# Designing a minibinder for an EamA domain-containing protein

How does a binder grip a surface that is mostly greasy helix? This site, on an EamA domain-containing protein from Bradyrhizobium, offers leucines, valines, methionines and a tryptophan, bordered by arginines and a few other polar groups. A binder must fit the nonpolar shapes while finding partners for any polar atoms it buries.

Target sequence: MNVLQISIAAMPFLLALTSRMGKAIVPCLLTSIFTVLLGAEPHRAVVAWCVGMLIAAVALRERLRAG

The starting design is a 94-residue minibinder with three helices: HDEEERRRRAIARLRELRRFLRGYLAEVEEELEEAEEEPEAHDLFEDIRDTTLDHLDIIDEALAAEDPDEAAALDKILAKNAKVNRKLARLLAA

Folding the sequences together gives this model.
Amino acid sequence: MNVLQISIAAMPFLLALTSRMGKAIVPCLLTSIFTVLLGAEPHRAVVAWCVGMLIAAVALRERLRAG
Amino acid sequence: HDEEERRRRAIARLRELRRFLRGYLAEVEEELEEAEEEPEAHDLFEDIRDTTLDHLDIIDEALAAEDPDEAAALDKILAKNAKVNRKLARLLAA
């Protein structure tokens, strides 16, 4: 998996981290770590992105509810 | 022989991903229903749902081909992901 593919797959977790989305930081970091570890198996990077994006979207919804 | 094994593995991985995405789609649709009162989150979940449907279409097209090209399918899938990443980034910046 090339650098571009890794960047796309990990972007939800990086955005959640930089935006300090609290409860989402740990799950997003774990998924980003799995994305890097799975770089030789790009189909798993798609799974990691999907999970990370869903986690980030739920965290965004909770942030909007709080404020 | 080695080529045939690689092809069989590629098909298996695509089928596994398709199975995952079908379950994932159901979860996204539940989240859409939950987000009806948060328009920005609802919009993001809609994009996720639409992207997941595109993922499934790409995989189905690849599996229907006489010689499935897993790498090309995954490249197309990841390109779709970039649009959703940009949406999330815009929402977080607001």

All structures and outcomes here come from computation, not experiment. Each design is made from, and compared with, the best design so far. Residues belong to the binder unless identified as the target's.

## R13L and Y24H

Q: What happens when R13L and Y24H are made together in helix 1?

A: The result is a large predicted loss. Originally Arg13 rests against target His43, while Tyr24 covers target Cys50 and Leu54 and hydrogen-bonds to the Cys50 backbone. Histidine may be too short to do the same, but the new complex cannot be modelled reliably, so its contacts are unknown.

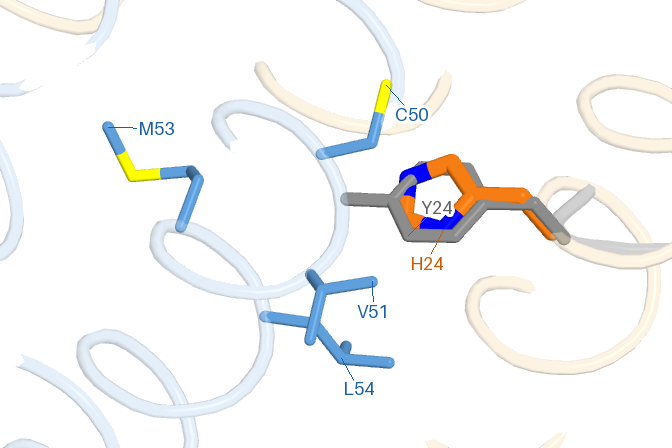
Y24H near target Cys50, Val51, Met53 and Leu54, with the variant overlaid on the earlier pose, the old side chain gray, the new one orange and target residues blue. The close-ups each come from a single predicted structure, whose polar contacts are dashed; some don't hold up in repeat predictions, and the text doesn't count them.

## F20Q and E38D

Q: How does the design fare with F20Q in helix 1 and E38D in the following loop?

A: This pair is predicted to be strongly deleterious, and no dependable binding arrangement emerges. Phe20 ordinarily lies against target Val47 and Cys50, a nonpolar patch that probably suits glutamine poorly. Shortening Glu38 could also strain its salt bridge with target Arg65. Either edit may be responsible.

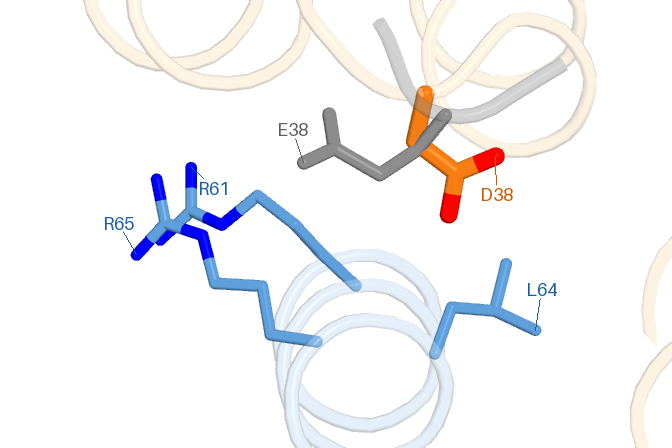
E38D beside target Arg61, Leu64 and Arg65.

## L17V and L88V

Q: What follows from shortening two leucines with L17V in helix 1 and L88V in helix 3?

A: A predicted loss follows. Residue 17 trades target Val46 for His43, and residue 88 keeps target Met53 but loses Leu15. Hydrogen bonds from Asp75 to target Gln5 and from Asn85 to the target Ile8 backbone also disappear. Valine may lack the necessary reach, and its branching near the backbone is less favorable in helices.

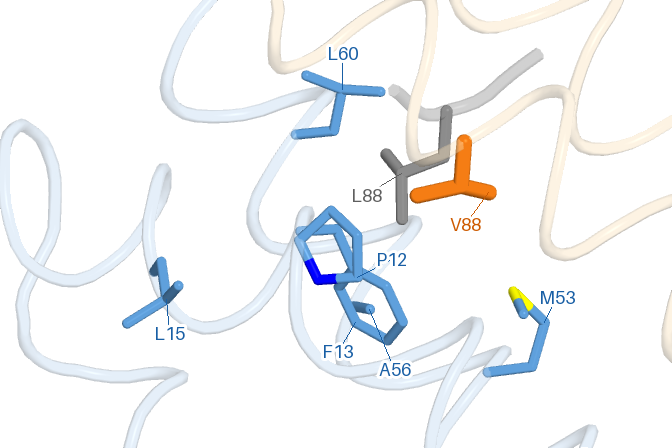
L88V among target Pro12, Leu15, Met53 and Leu60.

## L78I and L92E

Q: What do L78I and L92E do in helix 3?

A: Together they are predicted to be neutral. Residue 78 leaves target Gln5 and Val46 for Trp49. Residue 92 gives up target Leu15, Ser19 and Met21, but as glutamate it forms a salt bridge and a backbone hydrogen bond with target Arg63. The new polar contacts may offset lost packing. The starting design stays in place.

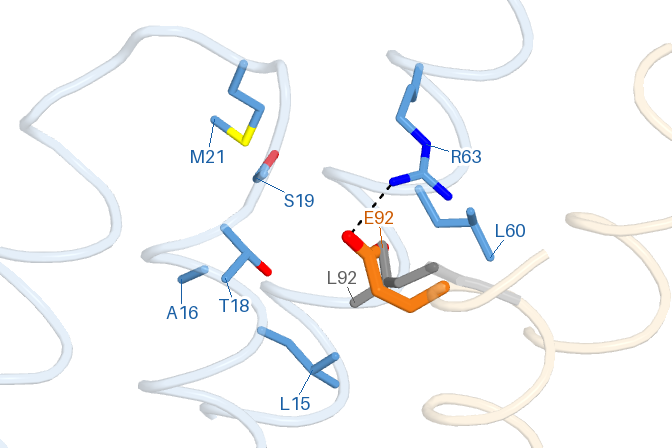
L92E near target Leu15, Ser19, Met21 and Arg63.

## A35S and L78F

Q: What is the effect of A35S in helix 1 with L78F in helix 3?

A: The effect is a predicted gain, making this the best design so far. Ala35 only grazes target Arg61, whereas serine's hydroxyl hydrogen-bonds to it. Phe78 retains leucine's contacts with target Gln5 and Val46 and extends to Ile8 and Ala45, suggesting that the ring fills spare room. Both edits carry forward, though their contributions cannot be separated.

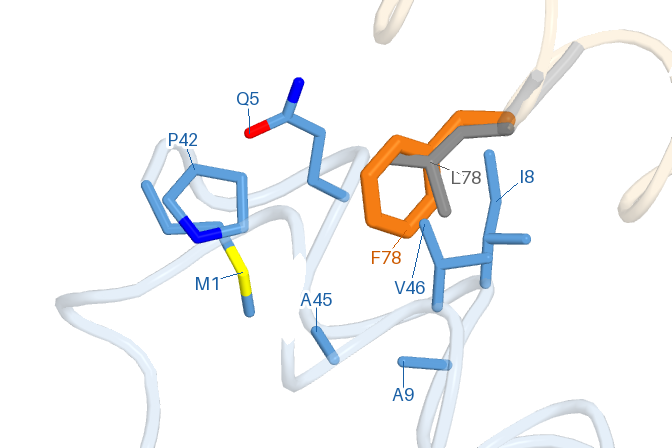
L78F among target Gln5, Ile8, Ala45 and Val46.

## E40R and A41G

Q: How do E40R and A41G affect the design at the start of helix 2?

A: The predicted effect is neutral, and neither is kept. Arg40 leans on target Leu64, which glutamate hardly reaches, while glycine loses the contact Ala41 makes with target Arg61. The salt bridge to target Arg65 passes from Glu38 to Glu37. These exchanges plausibly cancel.

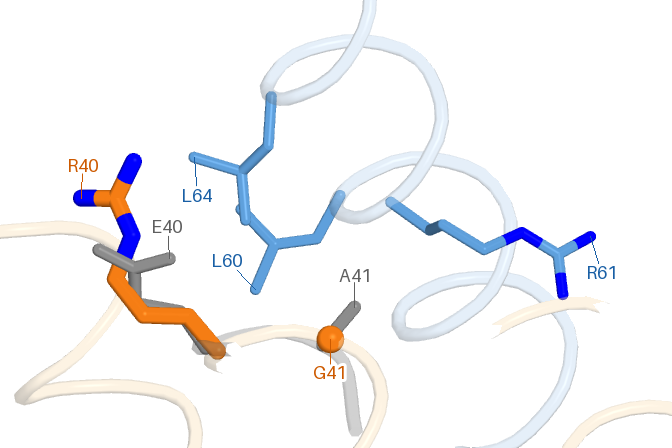
E40R and A41G beside target Leu60, Arg61 and Leu64.

## E38T and F78D

Q: What comes of combining E38T in the loop with F78D in helix 3?

A: The combination is predicted to be deleterious. Asp78 keeps target Gln5 but loses Ile8, Ala45 and Val46, and a carboxylate is probably costly beside those nonpolar groups. Thr38 cannot maintain the salt bridge to target Arg65, although Glu37 takes it over. That compensation makes position 78 the likelier cause.

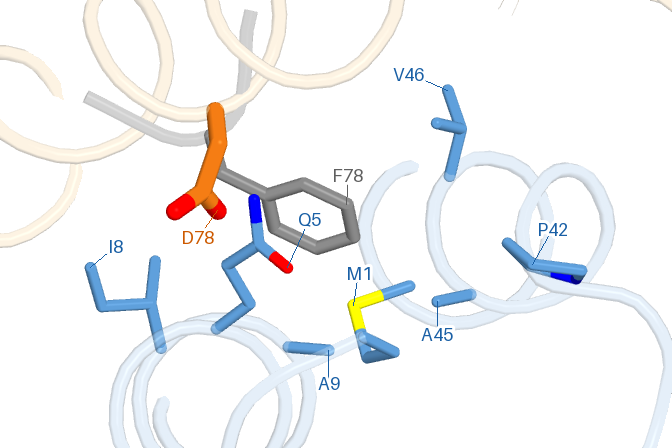
F78D among target Gln5, Ile8, Ala45 and Val46.

## E37D and N81A

Q: What happens with E37D in the loop and N81A in helix 3?

A: The pair is predicted to be beneficial and carries forward in the best design so far. Glu37 has no consistent partner, but Asp37 forms a salt bridge with target Arg65 as Glu38 releases it. Ala81 touches target Trp49, as asparagine does. Alanine favors helices and avoids burying an amide, which may help, though neither edit is tested alone.

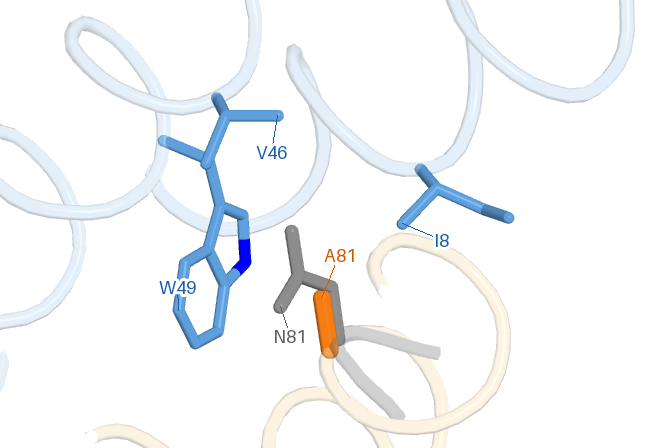
N81A near target Ile8, Val46 and Trp49.

## Y24F and V84W

Q: How does Y24F in helix 1 perform alongside V84W in helix 3?

A: A large loss is predicted. Phe24 still covers target Cys50 and Leu54, and adds Met53, but lacks the hydroxyl that bonds to the Cys50 backbone. Trp84 meets the same target residues as valine, Trp49 and Met53, despite its bulk. Farther along helix 1, Glu31 and Glu34 lose backbone hydrogen bonds to target Arg61 and Arg65, suggesting a shifted fit.

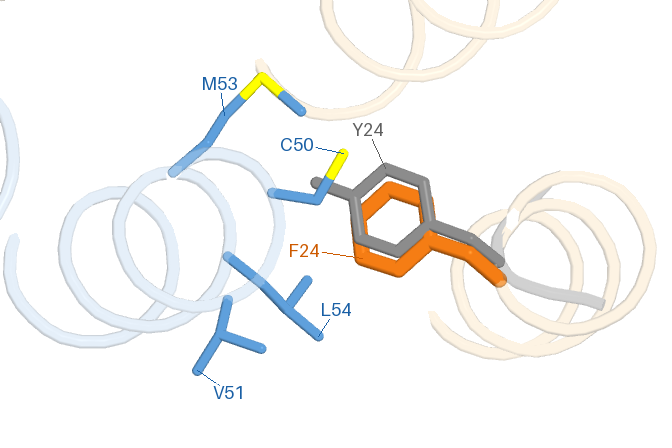
Y24F beside target Cys50, Val51, Met53 and Leu54.

## L74S and F78V

Q: What results from placing smaller side chains in helix 3 with L74S and F78V?

A: These edits are predicted to be strongly deleterious. Leu74 sits against target Pro42 and His43, which serine merely brushes. Val78 holds target Gln5 and Ile8 but falls short of Ala45 and Val46. Shrinking residues one helical turn apart probably leaves this end of the interface underfilled.

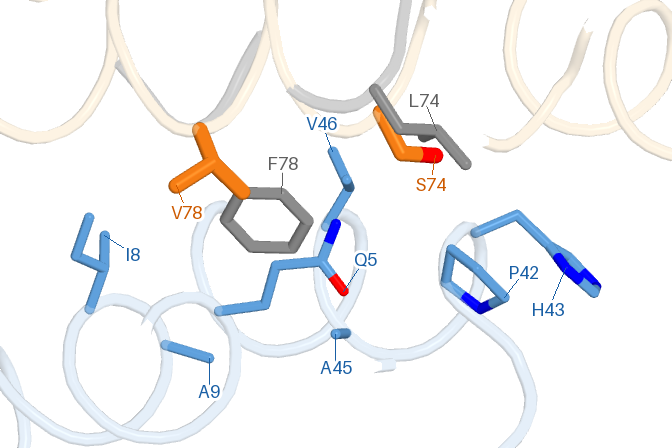
L74S and F78V near target Gln5, Ile8, Pro42, His43, Ala45 and Val46.

## E16Q and E34L

Q: What does removing two charges from helix 1 with E16Q and E34L do?

A: The predicted outcome is neutral, so the best design so far stands. Residue 16 makes only glancing contact with target His43 in either form. Residue 34 hydrogen-bonds to target Arg65 through its own backbone, which leucine can do as well. Neither carboxylate appears necessary here.

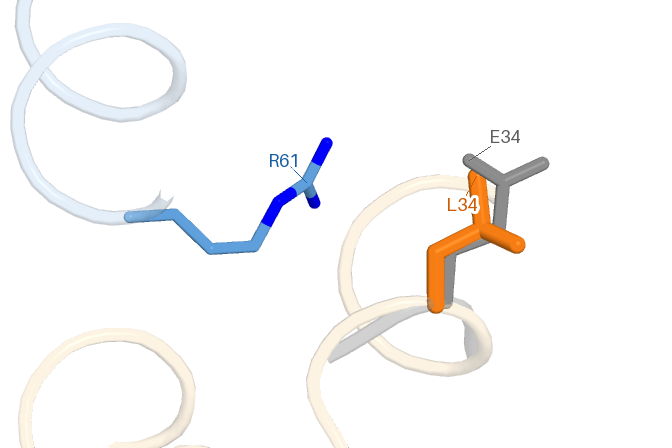
E34L beside target Arg61.

## Y24F and F45Y

Q: What happens when Y24F removes a hydroxyl from helix 1 and F45Y adds one to helix 2?

A: The design suffers a large predicted loss. Phe24 again keeps its packing without the hydrogen bond to target Cys50. Phe45 spans target Leu54, Ala57, Val58 and Arg61, while tyrosine retains only Ala57, perhaps because its hydroxyl fits poorly there. Both Y24F designs lose the same backbone bonds at Glu31 and Glu34, which implicates that edit without clearing its partners.

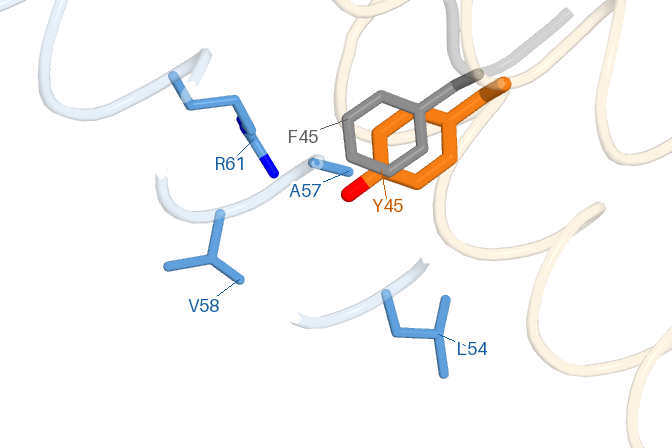
F45Y among target Leu54, Ala57, Val58 and Arg61.

## L44A and L92I

Q: How do L44A in helix 2 and L92I in helix 3 fare?

A: They are predicted to be deleterious. Alanine largely gives up the contact between Leu44 and target Ala57. Ile92 keeps target Leu15 and gains a backbone hydrogen bond to Arg63, but loses Ser19 and Met21. Thinner nonpolar coverage may explain the result, since no salt bridge compensates as it may with Glu92.

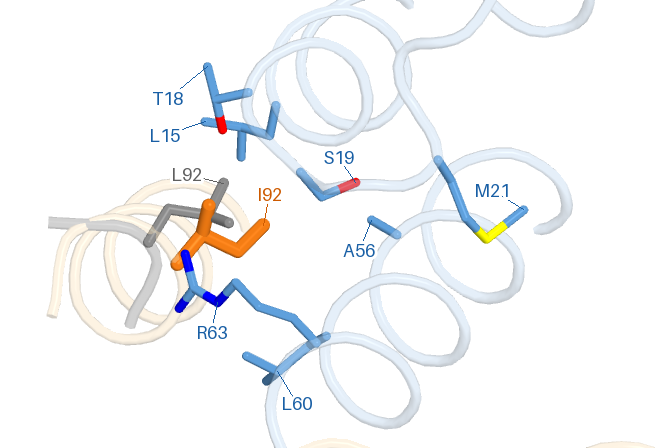
L92I near target Leu15, Ser19, Met21 and Arg63.

## I48N and N85W

Q: What is the outcome of I48N in helix 2 with N85W in helix 3?

A: The outcome is a large predicted loss. Asn48 scarcely reaches target Met53, which isoleucine contacts directly. Trp85 spreads across target Pro12, Leu15, Trp49, Gly52, Met53 and Ala56, but sacrifices asparagine's hydrogen bonds to Trp49 and the Ile8 backbone. His55 and Val84 also lose target Trp49. The broad ring may displace its neighbors, so wider contact need not mean better fit.

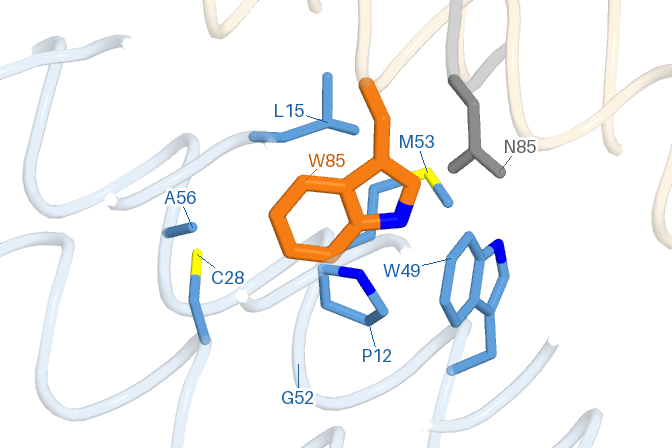
N85W among target Pro12, Leu15, Trp49, Met53 and Ala56.

## A81L and L92Q

Q: What do A81L and L92Q bring to helix 3?

A: They bring a large predicted loss. Leu81 reaches beyond target Trp49 to Val46 and Met53, while Ile48 loses target Met53, His55 loses target Trp49, and Asp75 loses its bond to target Gln5. Crowding is a plausible cause. Gln92 keeps target Ser19 and adds a backbone hydrogen bond to Arg63, but abandons Leu15 and Met21.

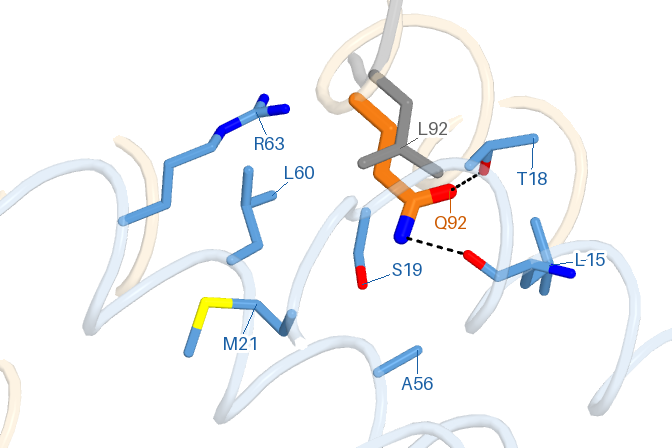
L92Q near target Leu15, Ser19, Met21 and Arg63.

## E38I and L91I

Q: How does the design respond to E38I in the loop and L91I in helix 3?

A: The response is predicted to be neutral, and the edits are not retained. Ile38 adds contact with target Arg61 and Arg65 to the existing one with Leu64. With Asp37 supplying the salt bridge, charge at position 38 seems dispensable. Ile91 meets target Leu60 just as leucine does.

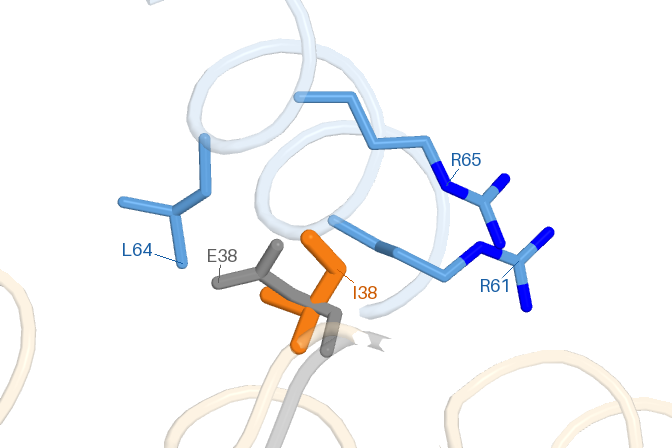
E38I beside target Arg61, Leu64 and Arg65.

## E27M and A81L

Q: What follows when E27M in helix 1 accompanies A81L in helix 3?

A: The pairing is predicted to be strongly deleterious. Residue 27 only skims target Leu54 before and after. Leu81 again adds target Val46 and Met53 to Trp49, and the same contacts at Ile48, His55 and Asp75 vanish. This repetition with a different partner edit suggests that leucine is too bulky at position 81.

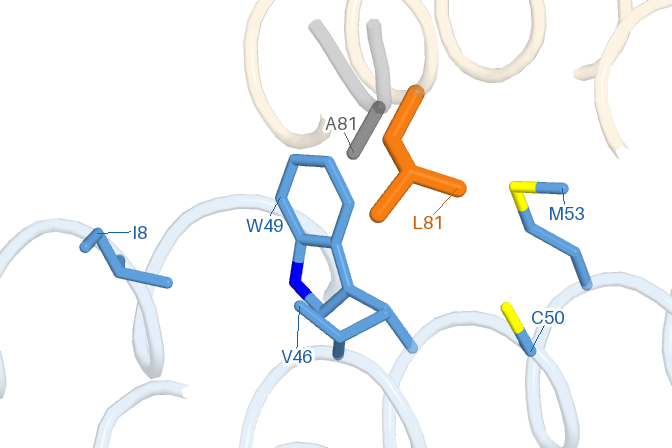
A81L among target Ile8, Val46, Trp49 and Met53.

## The resulting design

The best design overall carries A35S, E37D, L78F and N81A. It shows a large predicted gain over the start, and its interface is modelled with confidence.

Final sequence: HDEEERRRRAIARLRELRRFLRGYLAEVEEELEESEDEPEAHDLFEDIRDTTLDHLDIIDEALAAEDPDEAAALDKIFAKAAKVNRKLARLLAA

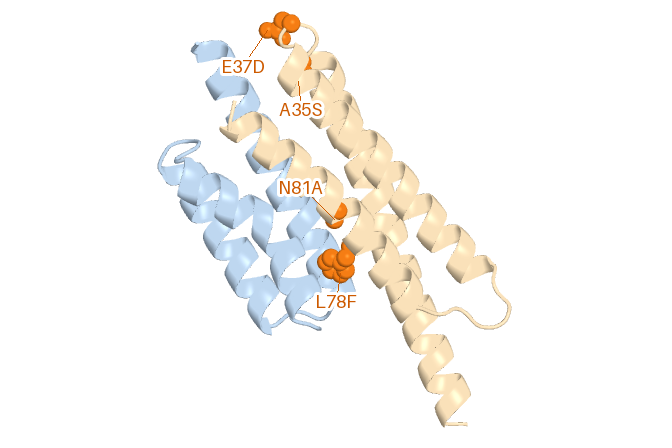
The whole final complex, with the target pale blue, the binder pale orange and side chains that differ from the start as orange spheres.

## What this target wants from a binder

Because the edits come in pairs, preferences at single positions remain inferences. The predictions favor nonpolar side chains sized to their sites: Phe20 over target Val47 and Cys50, Phe45 over target Leu54 and Val58, and Phe78 between target Ile8 and Val46. Leucines at 17, 44, 74, 88 and 92, together with Ile48, extend that coverage, while a small alanine suits position 81 beside target Trp49.

They also favor precisely placed polar groups: the Tyr24 hydroxyl at the target Cys50 backbone, and the Asn85 amide between target Trp49 and the Ile8 backbone. At the charged border, Glu31 and Ser35 engage target Arg61, and Asp37 pairs with target Arg65. Positions 16, 34, 38 and 91 appear more tolerant in the final design.

The predictions argue against shrinking the main nonpolar side chains, placing polar groups on greasy patches, removing the Tyr24 hydroxyl, or crowding target Trp49 with bulk at positions 81 and 85.